Interviewer: A phenylalanine stands out from one helix of the target, a FlgN family protein from Desulfobacterales, and a minibinder lies across it.

The target sequence is: MIEHELVTRFDRLKSTYEALYACLKEERRYLPQAKVEKLQVVVQKIEHTVSKINQERTDLLSVLSKFTGKASPSLHIDSLLRFISPMYHHHFQTTYEDVDRLTNEVKRYAKENRFLIEDSLNFIEETIHKVMGAKEKNTTYDKEMKLRRLKHNNLLLSKEV

The starting binder is: MSFSSDDEYTFEGILNFIKQNPKYKHLLPYLLEDVEDDDTEEEKLDKIEEKLKEFINYKKKRI

The predicted pose of the binder on its target:
């Protein structure tokens, strides 16, 4: 029955969004502390969970497309409640509203985390450039010292003549 | 005596650059985790570079 499918899929989607929100909160906590090993784990969790949400949304649209015969079925609450018996309306509407709320919270948290990441990225890249410049300066210094030694020897010979 | 251009391209210059940034000076314990007092200048730079690359890999993957 389509209503059971919709209720089950939205319950799953809610749980997956809750997992993503938790991952973003972990990331927010670890970013200021520079806990890089933990941040690397969190990135993998985020990517996995985002992939899972995308698949669950695709599967949901596929189910609705097959049932309605429409290539682009509506996901608006009013449209979906037509398929849900009154016995399940309260639960489904609550779950739907939770998914909508979680979607917005995830978007906000992700945007704020991205801002923190981008802000510090310039600093880290500038620091790497300084490290690489220091390593190149040491190599260039060695070459310039060899060249200066050759020029100095030529100047000394010239003056002695 | 130049305006610090040469100073910022040494291990000590890089540490001072980080220390002068109140937003990011907390990264120093992480960046220096593997650095030893008896390391050469090149070894110190290599160790900091490795830590910075780990951090930047995370950030680039995230954005």
């Amino acid at each position: 029955m389509i209503e059971h499918e919709l209720v089950t899929r939205f319950d799953r989607l809610k749980s997956t969004y809750e997992a993503l929100y938790a991952c973003l909160k972990e990331e927010r906590r670890y970013l200021p502390q520079a806990k890089v090993e933990k941040l690397q784990v969190v990135v993998q969790k985020i990517e996995h969970t985002v992939s899972k949400i995308n698949q669950e949304r695709t599967d949901l649209l596929s189910v609705l497309s097959k049932f309605t015969g429409k290539a682009s079925p509506s996901l608006h609450i009013d449209s979906l409640l037509r398929f849900i018996s009154p016995m399940y309306h309260h639960h489904f509407q609550t779950t739907y509203e939770d998914v909508d709320r979680l979607t917005n919270e995830v978007k906000r948290y992700a945007k704020e985390n991205r801002f923190l990441i981008e802000d510090s990225l310039n600093f880290i890249e500038e620091t790497i450039h300084k490290v690489m410049g220091a390593k190149e300066k040491n190599t260039t210094y060695d070459k310039e010292m060899k060249l200066r030694r050759l020029k100095h020897n030529n100047l000394l010979l010239s003056k002695e003549v | 005596m130049s305006f610090s251009s040469d100073d910022e391209y040494t291990f000590e210059g890089i540490l001072n650059f980080i220390k002068q940034n109140p937003k990011y000076k907390h990264l120093l314990p992480y960046l220096l985790e593997d650095v030893e007092d008896d390391d050469t200048e090149e070894e110190k730079l290599d160790k900091i570079e490795e830590k910075l690359k780990e951090f930047i890999n995370y950030k680039k993957k995230r954005i």

What are we looking at?

Designer: The structures and outcomes here are all computed predictions, with no assay behind them. That residue is the target's Phe123, covered by the binder's first two helices and the loop between them. The binder's third helix follows a largely hydrophobic strip, from target Lys135 to Ile117. Each mutant alters the binder and is compared with the reference, the best design so far.

Interviewer: Take E8R/I18N/E49F. Binder Glu8 and Glu49 form salt bridges with target Lys130 and Lys135, and Ile18 rests on target Phe123 and Thr127.

Designer: The calculation strongly disfavors it and finds no reliable binding arrangement. Removing two charge pairs while making a hydrophobic contact polar could explain that, though the effects can't be separated.

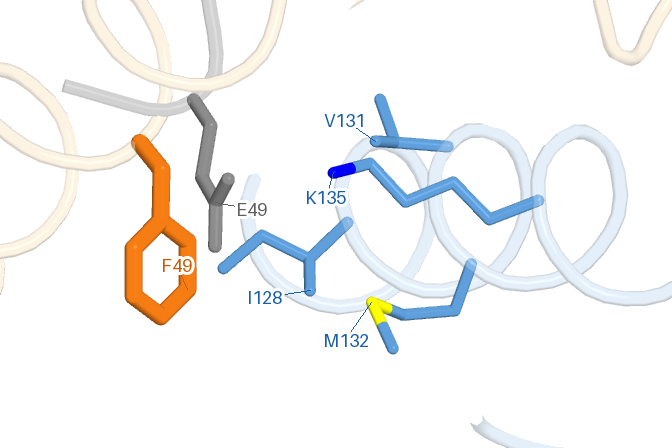
E49F near target Val131 and Lys135, with the old side chain gray, the new one orange and target residues blue. Throughout, dashed lines are the polar contacts of just the one model drawn; some don't hold up in repeat predictions, and the text doesn't count them.

Interviewer: What about T10I? Thr10, in the first helix, only grazes target Ala134.

Designer: It is disfavored. Isoleucine does settle against Ala134, but binder Glu8 and Tyr9 lose their contacts with target Lys130. The local gain seems to disturb the neighbors.

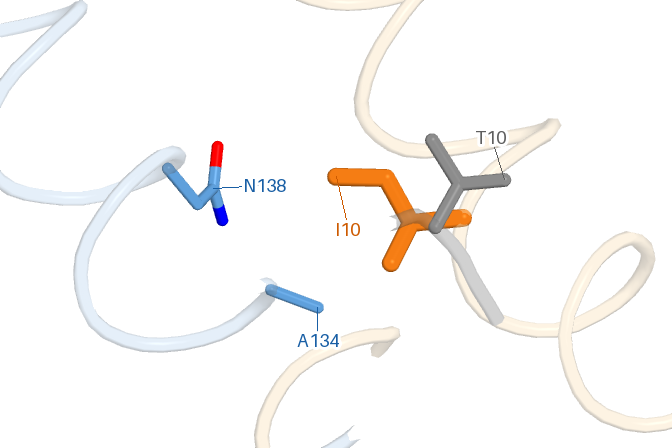
T10I beside target Ala134 and Asn138.

Interviewer: Consider Y24F/L45F/R62Y. Loop residue Tyr24 hydrogen-bonds to target Asp119. In the third helix, Leu45 meets target Val131, Ala134 and Lys135, and Arg62 pairs with target Glu27.

Designer: This mutant is heavily disfavored, with no dependable model of the complex. It removes a hydroxyl and a positive charge and enlarges a packed leucine, and any of these might be responsible.

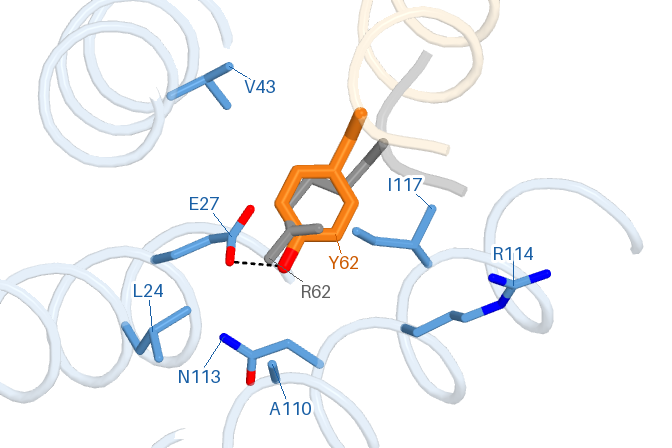
R62Y among target Glu27, Val43 and Ile117.

Interviewer: And L27M? The binder's Leu27, in the second helix, touches target Ala34 and Phe123.

Designer: The calculation is indifferent. Methionine keeps both contacts and reaches target Ile124, so one hydrophobic chain appears to stand in for another. Leucine stays.

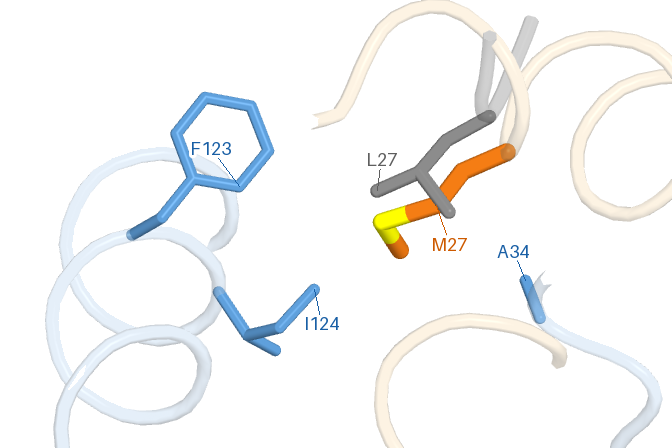
L27M with target Ala34, Phe123 and Ile124.

Interviewer: How does T10I/K59L fare? Thr10 skims target Ala134, while Lys59, in the third helix, lies on target Ile117 and Leu121 and hydrogen-bonds to Ser120.

Designer: It is favored and becomes the reference. Ile10 meets Ala134, and Leu59 fits against Ile117, Ser120 and Leu121. Since T10I alone is disfavored, the gain probably depends on K59L, which spares a charge from sitting among hydrophobic side chains. Both mutations carry forward.

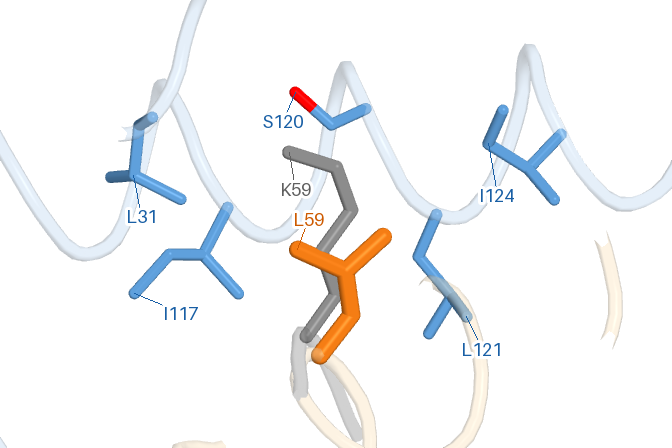
K59L amid target Ile117, Ser120 and Leu121.

Interviewer: Try Y24Q/I63L. Tyr24 now bonds to the backbone of target Asp119 and Ser120 and leans on Phe123. Ile63, at the binder's tail, touches target Ile117 and Glu118.

Designer: Neither favored nor disfavored, so the reference stands. Glutamine still offers Asp119 a hydrogen bond and touches Phe123, while leucine adds target Arg114. Each seems to do roughly its predecessor's job, although binder Lys23 loses its salt bridge to Asp119.

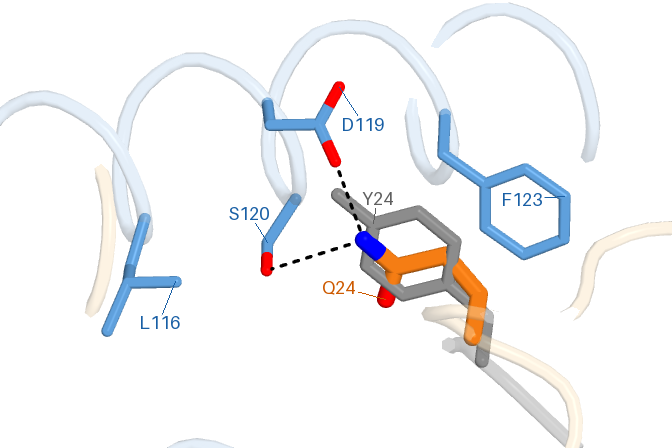
Y24Q by target Asp119, Ser120 and Phe123.

Interviewer: What of I10V/Y24H/I63D? Ile10 sits on target Ala134, Tyr24 on Asp119, Ser120 and Phe123, and Ile63 on Ile117 and Glu118.

Designer: It comes out about level. Valine hardly reaches Ala134, histidine keeps the tyrosine's packing partners and bonds to Asp119, and aspartate lands near the like-charged Glu118. That repulsion may matter little at a chain end.

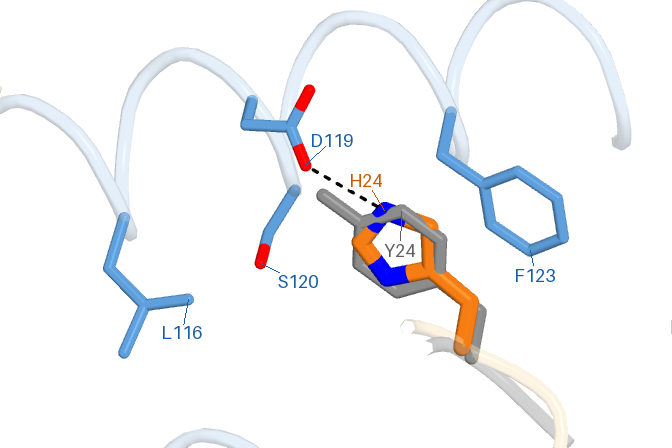
Y24H facing target Asp119, Ser120 and Phe123.

Interviewer: In E42Q/F55L, both positions are in the third helix. Glu42 has no lasting partner, and Phe55 spans target Leu31, Ala34, Val36 and Ile124.

Designer: The calculation disfavors the pair. Gln42 gains a hydrogen bond to target Asn138, but Leu55 falls short of Leu31. I suspect this broad hydrophobic patch needs the larger ring, though neither mutation is isolated.

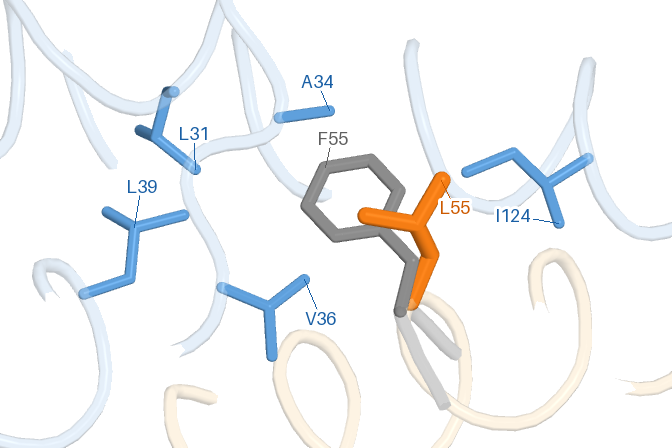
F55L within target Leu31, Ala34, Val36 and Ile124.

Interviewer: What happens with E49Y? Glu49, in the third helix, lies against target Val131 and pairs with Lys135.

Designer: That one is disfavored, and the binder shifts on the target. Tyrosine turns to target Leu150, Asn153 and Leu155, hydrogen-bonding to Asn153, while binder Leu45 leaves Val131 and Lys135. The glutamate's salt bridge may help hold this helix in register.

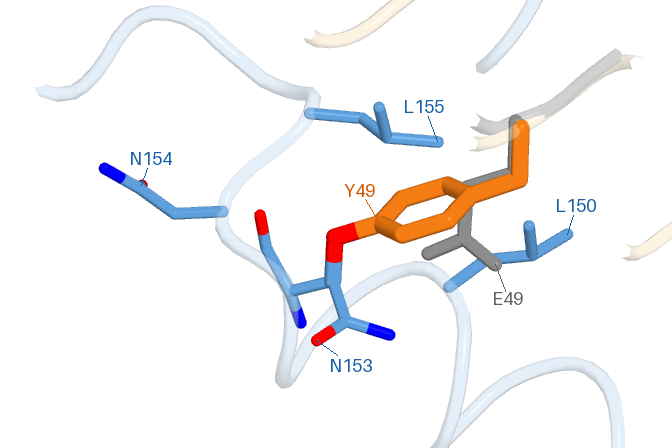
E49Y near target Leu150, Asn153 and Leu155, with the old binder superimposed on the new pose.

Interviewer: And F17L/E49I? Phe17, in the first helix, covers target Phe123, Glu126 and Lys130, and Glu49 has Val131 and Lys135.

Designer: Also disfavored. Leu17 retains only Lys130, and Ile49 touches Val131 and target Met132 but cannot form a salt bridge. Every mutant that has dropped Glu49 fares worse, which points toward the lost charge, though the smaller residue at 17 may contribute.

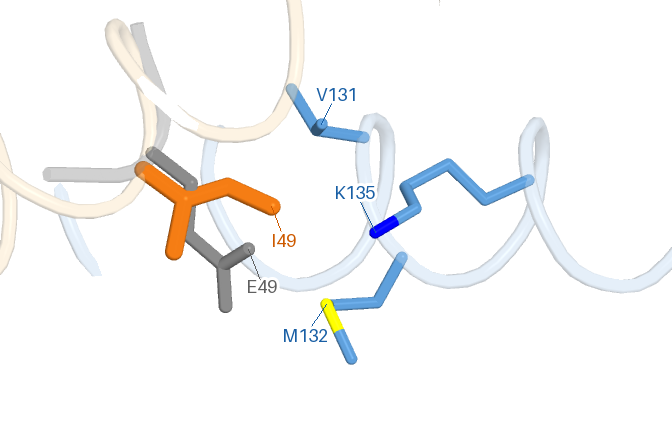
E49I against target Val131, Met132 and Lys135.

Interviewer: Now F17Y/N21Y/Y24G. Binder Phe17, Asn21 and Tyr24 all touch target Phe123, and Tyr24 also has its backbone bonds.

Designer: The calculation shows no real preference. Glycine gives up nearly everything at 24, but Tyr17 hydrogen-bonds to target Glu126 and Tyr21 lies on Phe123. The new rings may compensate, or Tyr24 may matter less than its contacts suggest.

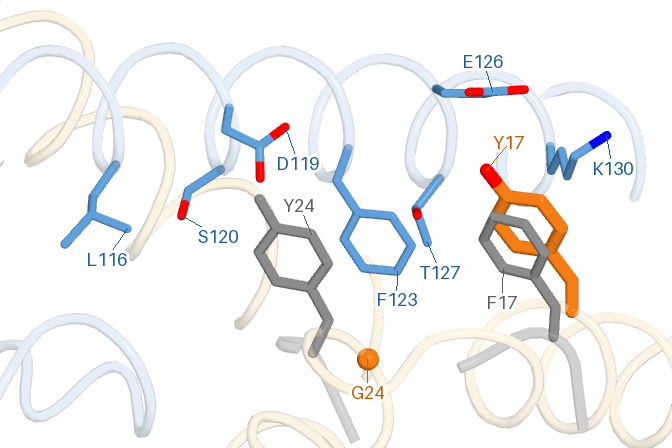
F17Y and Y24G around target Asp119, Phe123 and Glu126.

Interviewer: What about I56H? Ile56, in the third helix, contacts target Leu121, Ile124, Glu125 and Ile128.

Designer: It is favored by the calculation and gives us a new reference. Histidine still lies against Ile124 and Ile128 and adds a hydrogen bond to Glu125. The position borders both hydrophobic and acidic side chains, and a ring with a hydrogen-bond donor plausibly serves both.

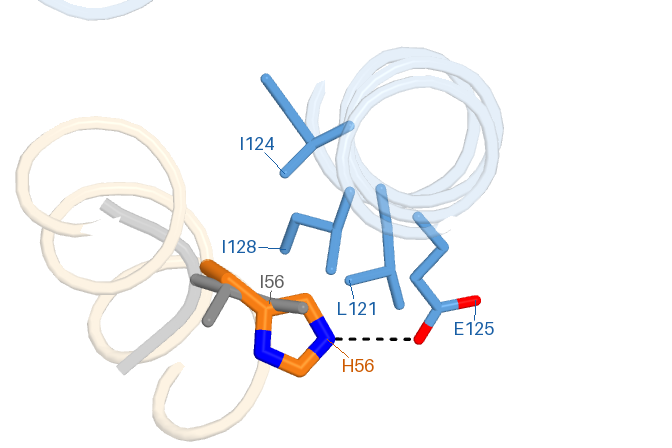
I56H beside target Ile124, Glu125 and Ile128.

Interviewer: Consider I10V/K53H/L59V. Here Ile10 just brushes target Ala134, and Lys53 brushes Ile128. Leu59 sits among target Ile117, Ser120, Leu121 and Ile124.

Designer: The combination is disfavored. His53 settles on Ile128, but Val10 has no stable contact and Val59 loses Ser120 and Ile124. Valine may be too short at 59, and its branching suits a helix less well, but the blame could be shared.

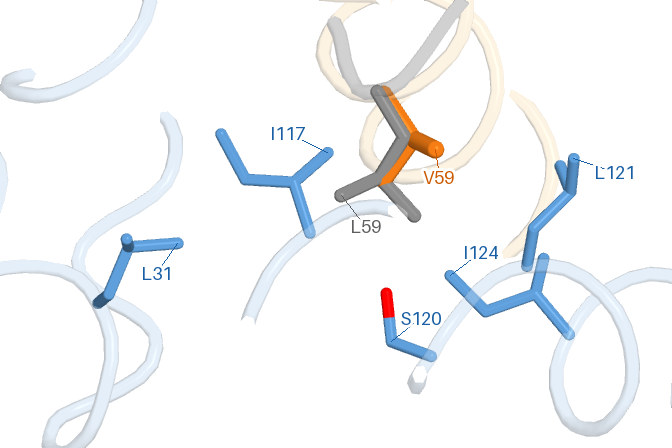
L59V near target Ile117, Ser120, Leu121 and Ile124.

Interviewer: How does L27M do on this reference? Binder Leu27 still touches target Ala34 and Phe123.

Designer: Again it makes no appreciable difference. Methionine meets target Gln33, Phe123 and Ile124, and its backbone bonds to Pro32, while binder His26 loses its own bond there. It looks like an even trade.

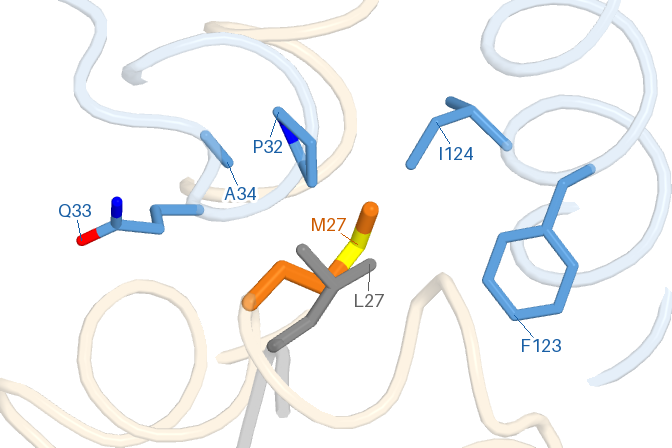
L27M alongside target Pro32, Gln33, Phe123 and Ile124.

Interviewer: Take L52V/Y58H, in the third helix. Leu52 rests on target Ile124, Thr127 and Ile128. Tyr58 hydrogen-bonds to target Glu27 and touches Leu31, Leu39 and Val43.

Designer: The calculation disfavors it by a wide margin. Valine keeps the same partners, but histidine trades the tyrosine's for target Val36 and Gln40, and binder Phe55 loses Leu31 and Val36. Shrinking both side chains probably loosens the hydrophobic packing along this helix.

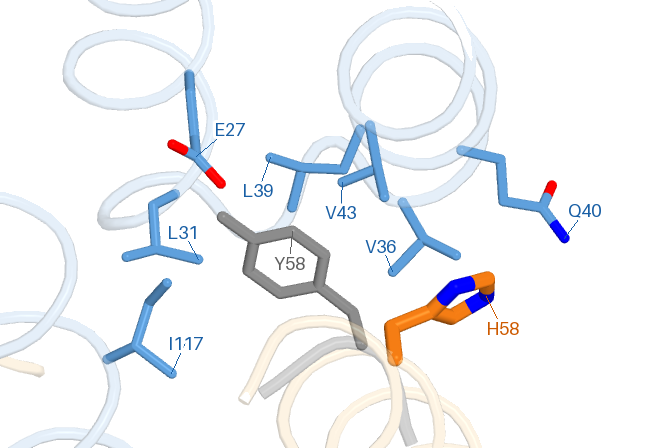
Y58H among target Glu27, Val36, Leu39, Gln40 and Val43.

Interviewer: And F17L/K23R? Phe17 covers target Phe123, Glu126, Thr127 and Lys130, and Lys23, in the loop, pairs with target Asp119.

Designer: Essentially a tie. Arginine preserves the salt bridge, while leucine holds only Lys130. The contacts don't explain why that loss costs so little, but the tie strengthens the suspicion that E49I is the problem in F17L/E49I.

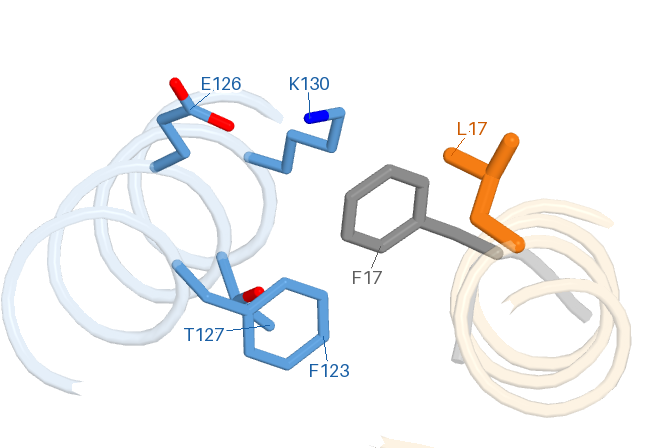
F17L near target Phe123, Glu126, Thr127 and Lys130.

Interviewer: What does D6E do? Asp6, in the first helix, scarcely reaches target Lys137.

Designer: It is neutral in the calculation. Glutamate keeps the charge and makes the same marginal contact, so its extra length apparently adds nothing.

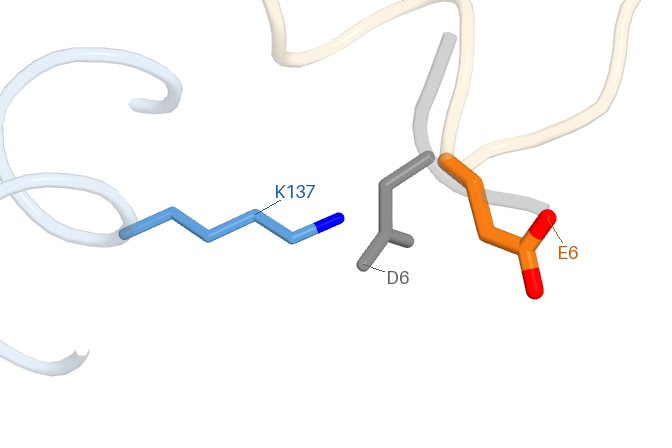
D6E next to target Lys137.

Interviewer: What about Y30F/L32E/Y58F? In the second helix, Tyr30 lies on target Ala34 and Val36, and Leu32 has no regular partner. Tyr58 has its bond to target Glu27 and its contacts with Leu31, Leu39 and Val43.

Designer: This mutant is favored and becomes the reference. Phe30 keeps both contacts, and Glu32 stays clear of the target. Phe58 gives up Glu27 and Leu31 and sits against Leu39, Gln40 and Val43, so the hydrogen bond appears dispensable here. Plain rings may suit these hydrophobic surfaces, and glutamate may suit a position outside the interface, but no single mutation can take the credit.

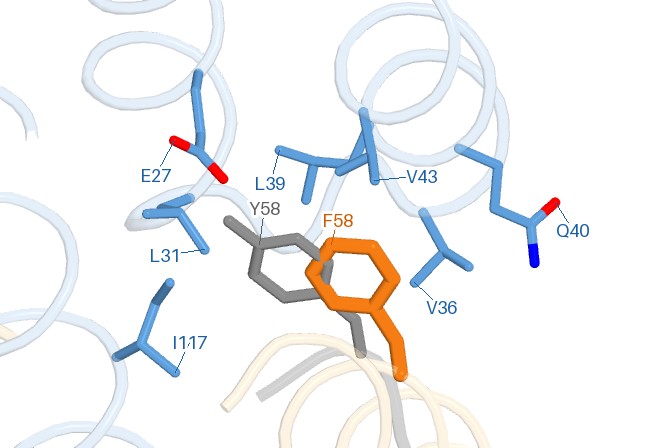
Y58F with target Glu27, Leu39, Gln40 and Val43.

Interviewer: Which design is best overall?

Designer: That one, carrying T10I/Y30F/L32E/I56H/Y58F/K59L. The calculation strongly favors it over the start and models its interface with confidence, though real binding remains unknown.

Its sequence is: MSFSSDDEYIFEGILNFIKQNPKYKHLLPFLEEDVEDDDTEEEKLDKIEEKLKEFHNFLKKRI

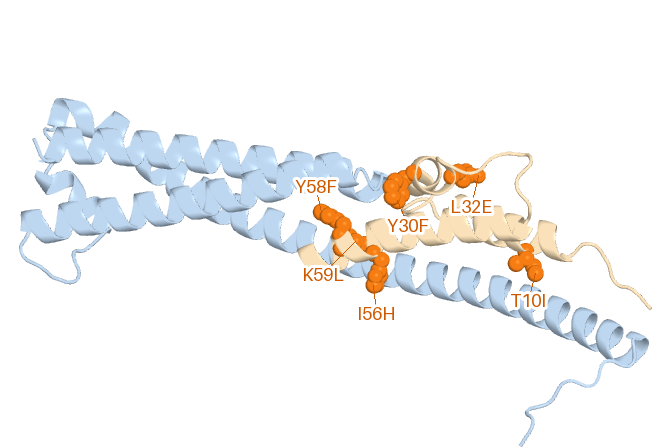
The whole final complex, with the target pale blue, the binder pale orange and side chains that differ from the start as orange spheres.

Interviewer: So what does this target want from a binder?

Designer: The predictions favor a third helix with a well-filled hydrophobic face. Binder Leu45 and Leu52 cover the stretch from target Ile124 to Ala134, Phe55 and Phe58 cover the patch from target Leu31 to Val43, and Leu59 sits between target Ile117 and Leu121. Polar groups do well along the margins: binder His56 toward target Glu125, Asp46 and Glu49 toward Lys135, and Arg62 toward Glu27, although only 49 and 56 are changed on their own.

Around target Phe123, binder Ile18 and a leucine or methionine at 27 provide hydrophobic cover, while positions 17 and 24 tolerate variety in the combinations tried. The predictions argue against replacing Glu49 with a hydrophobic or aromatic residue and, less directly, against shrinking the side chains at 52, 55, 58 and 59. An added contact is no guarantee of improvement, since neighboring residues can lose theirs in exchange.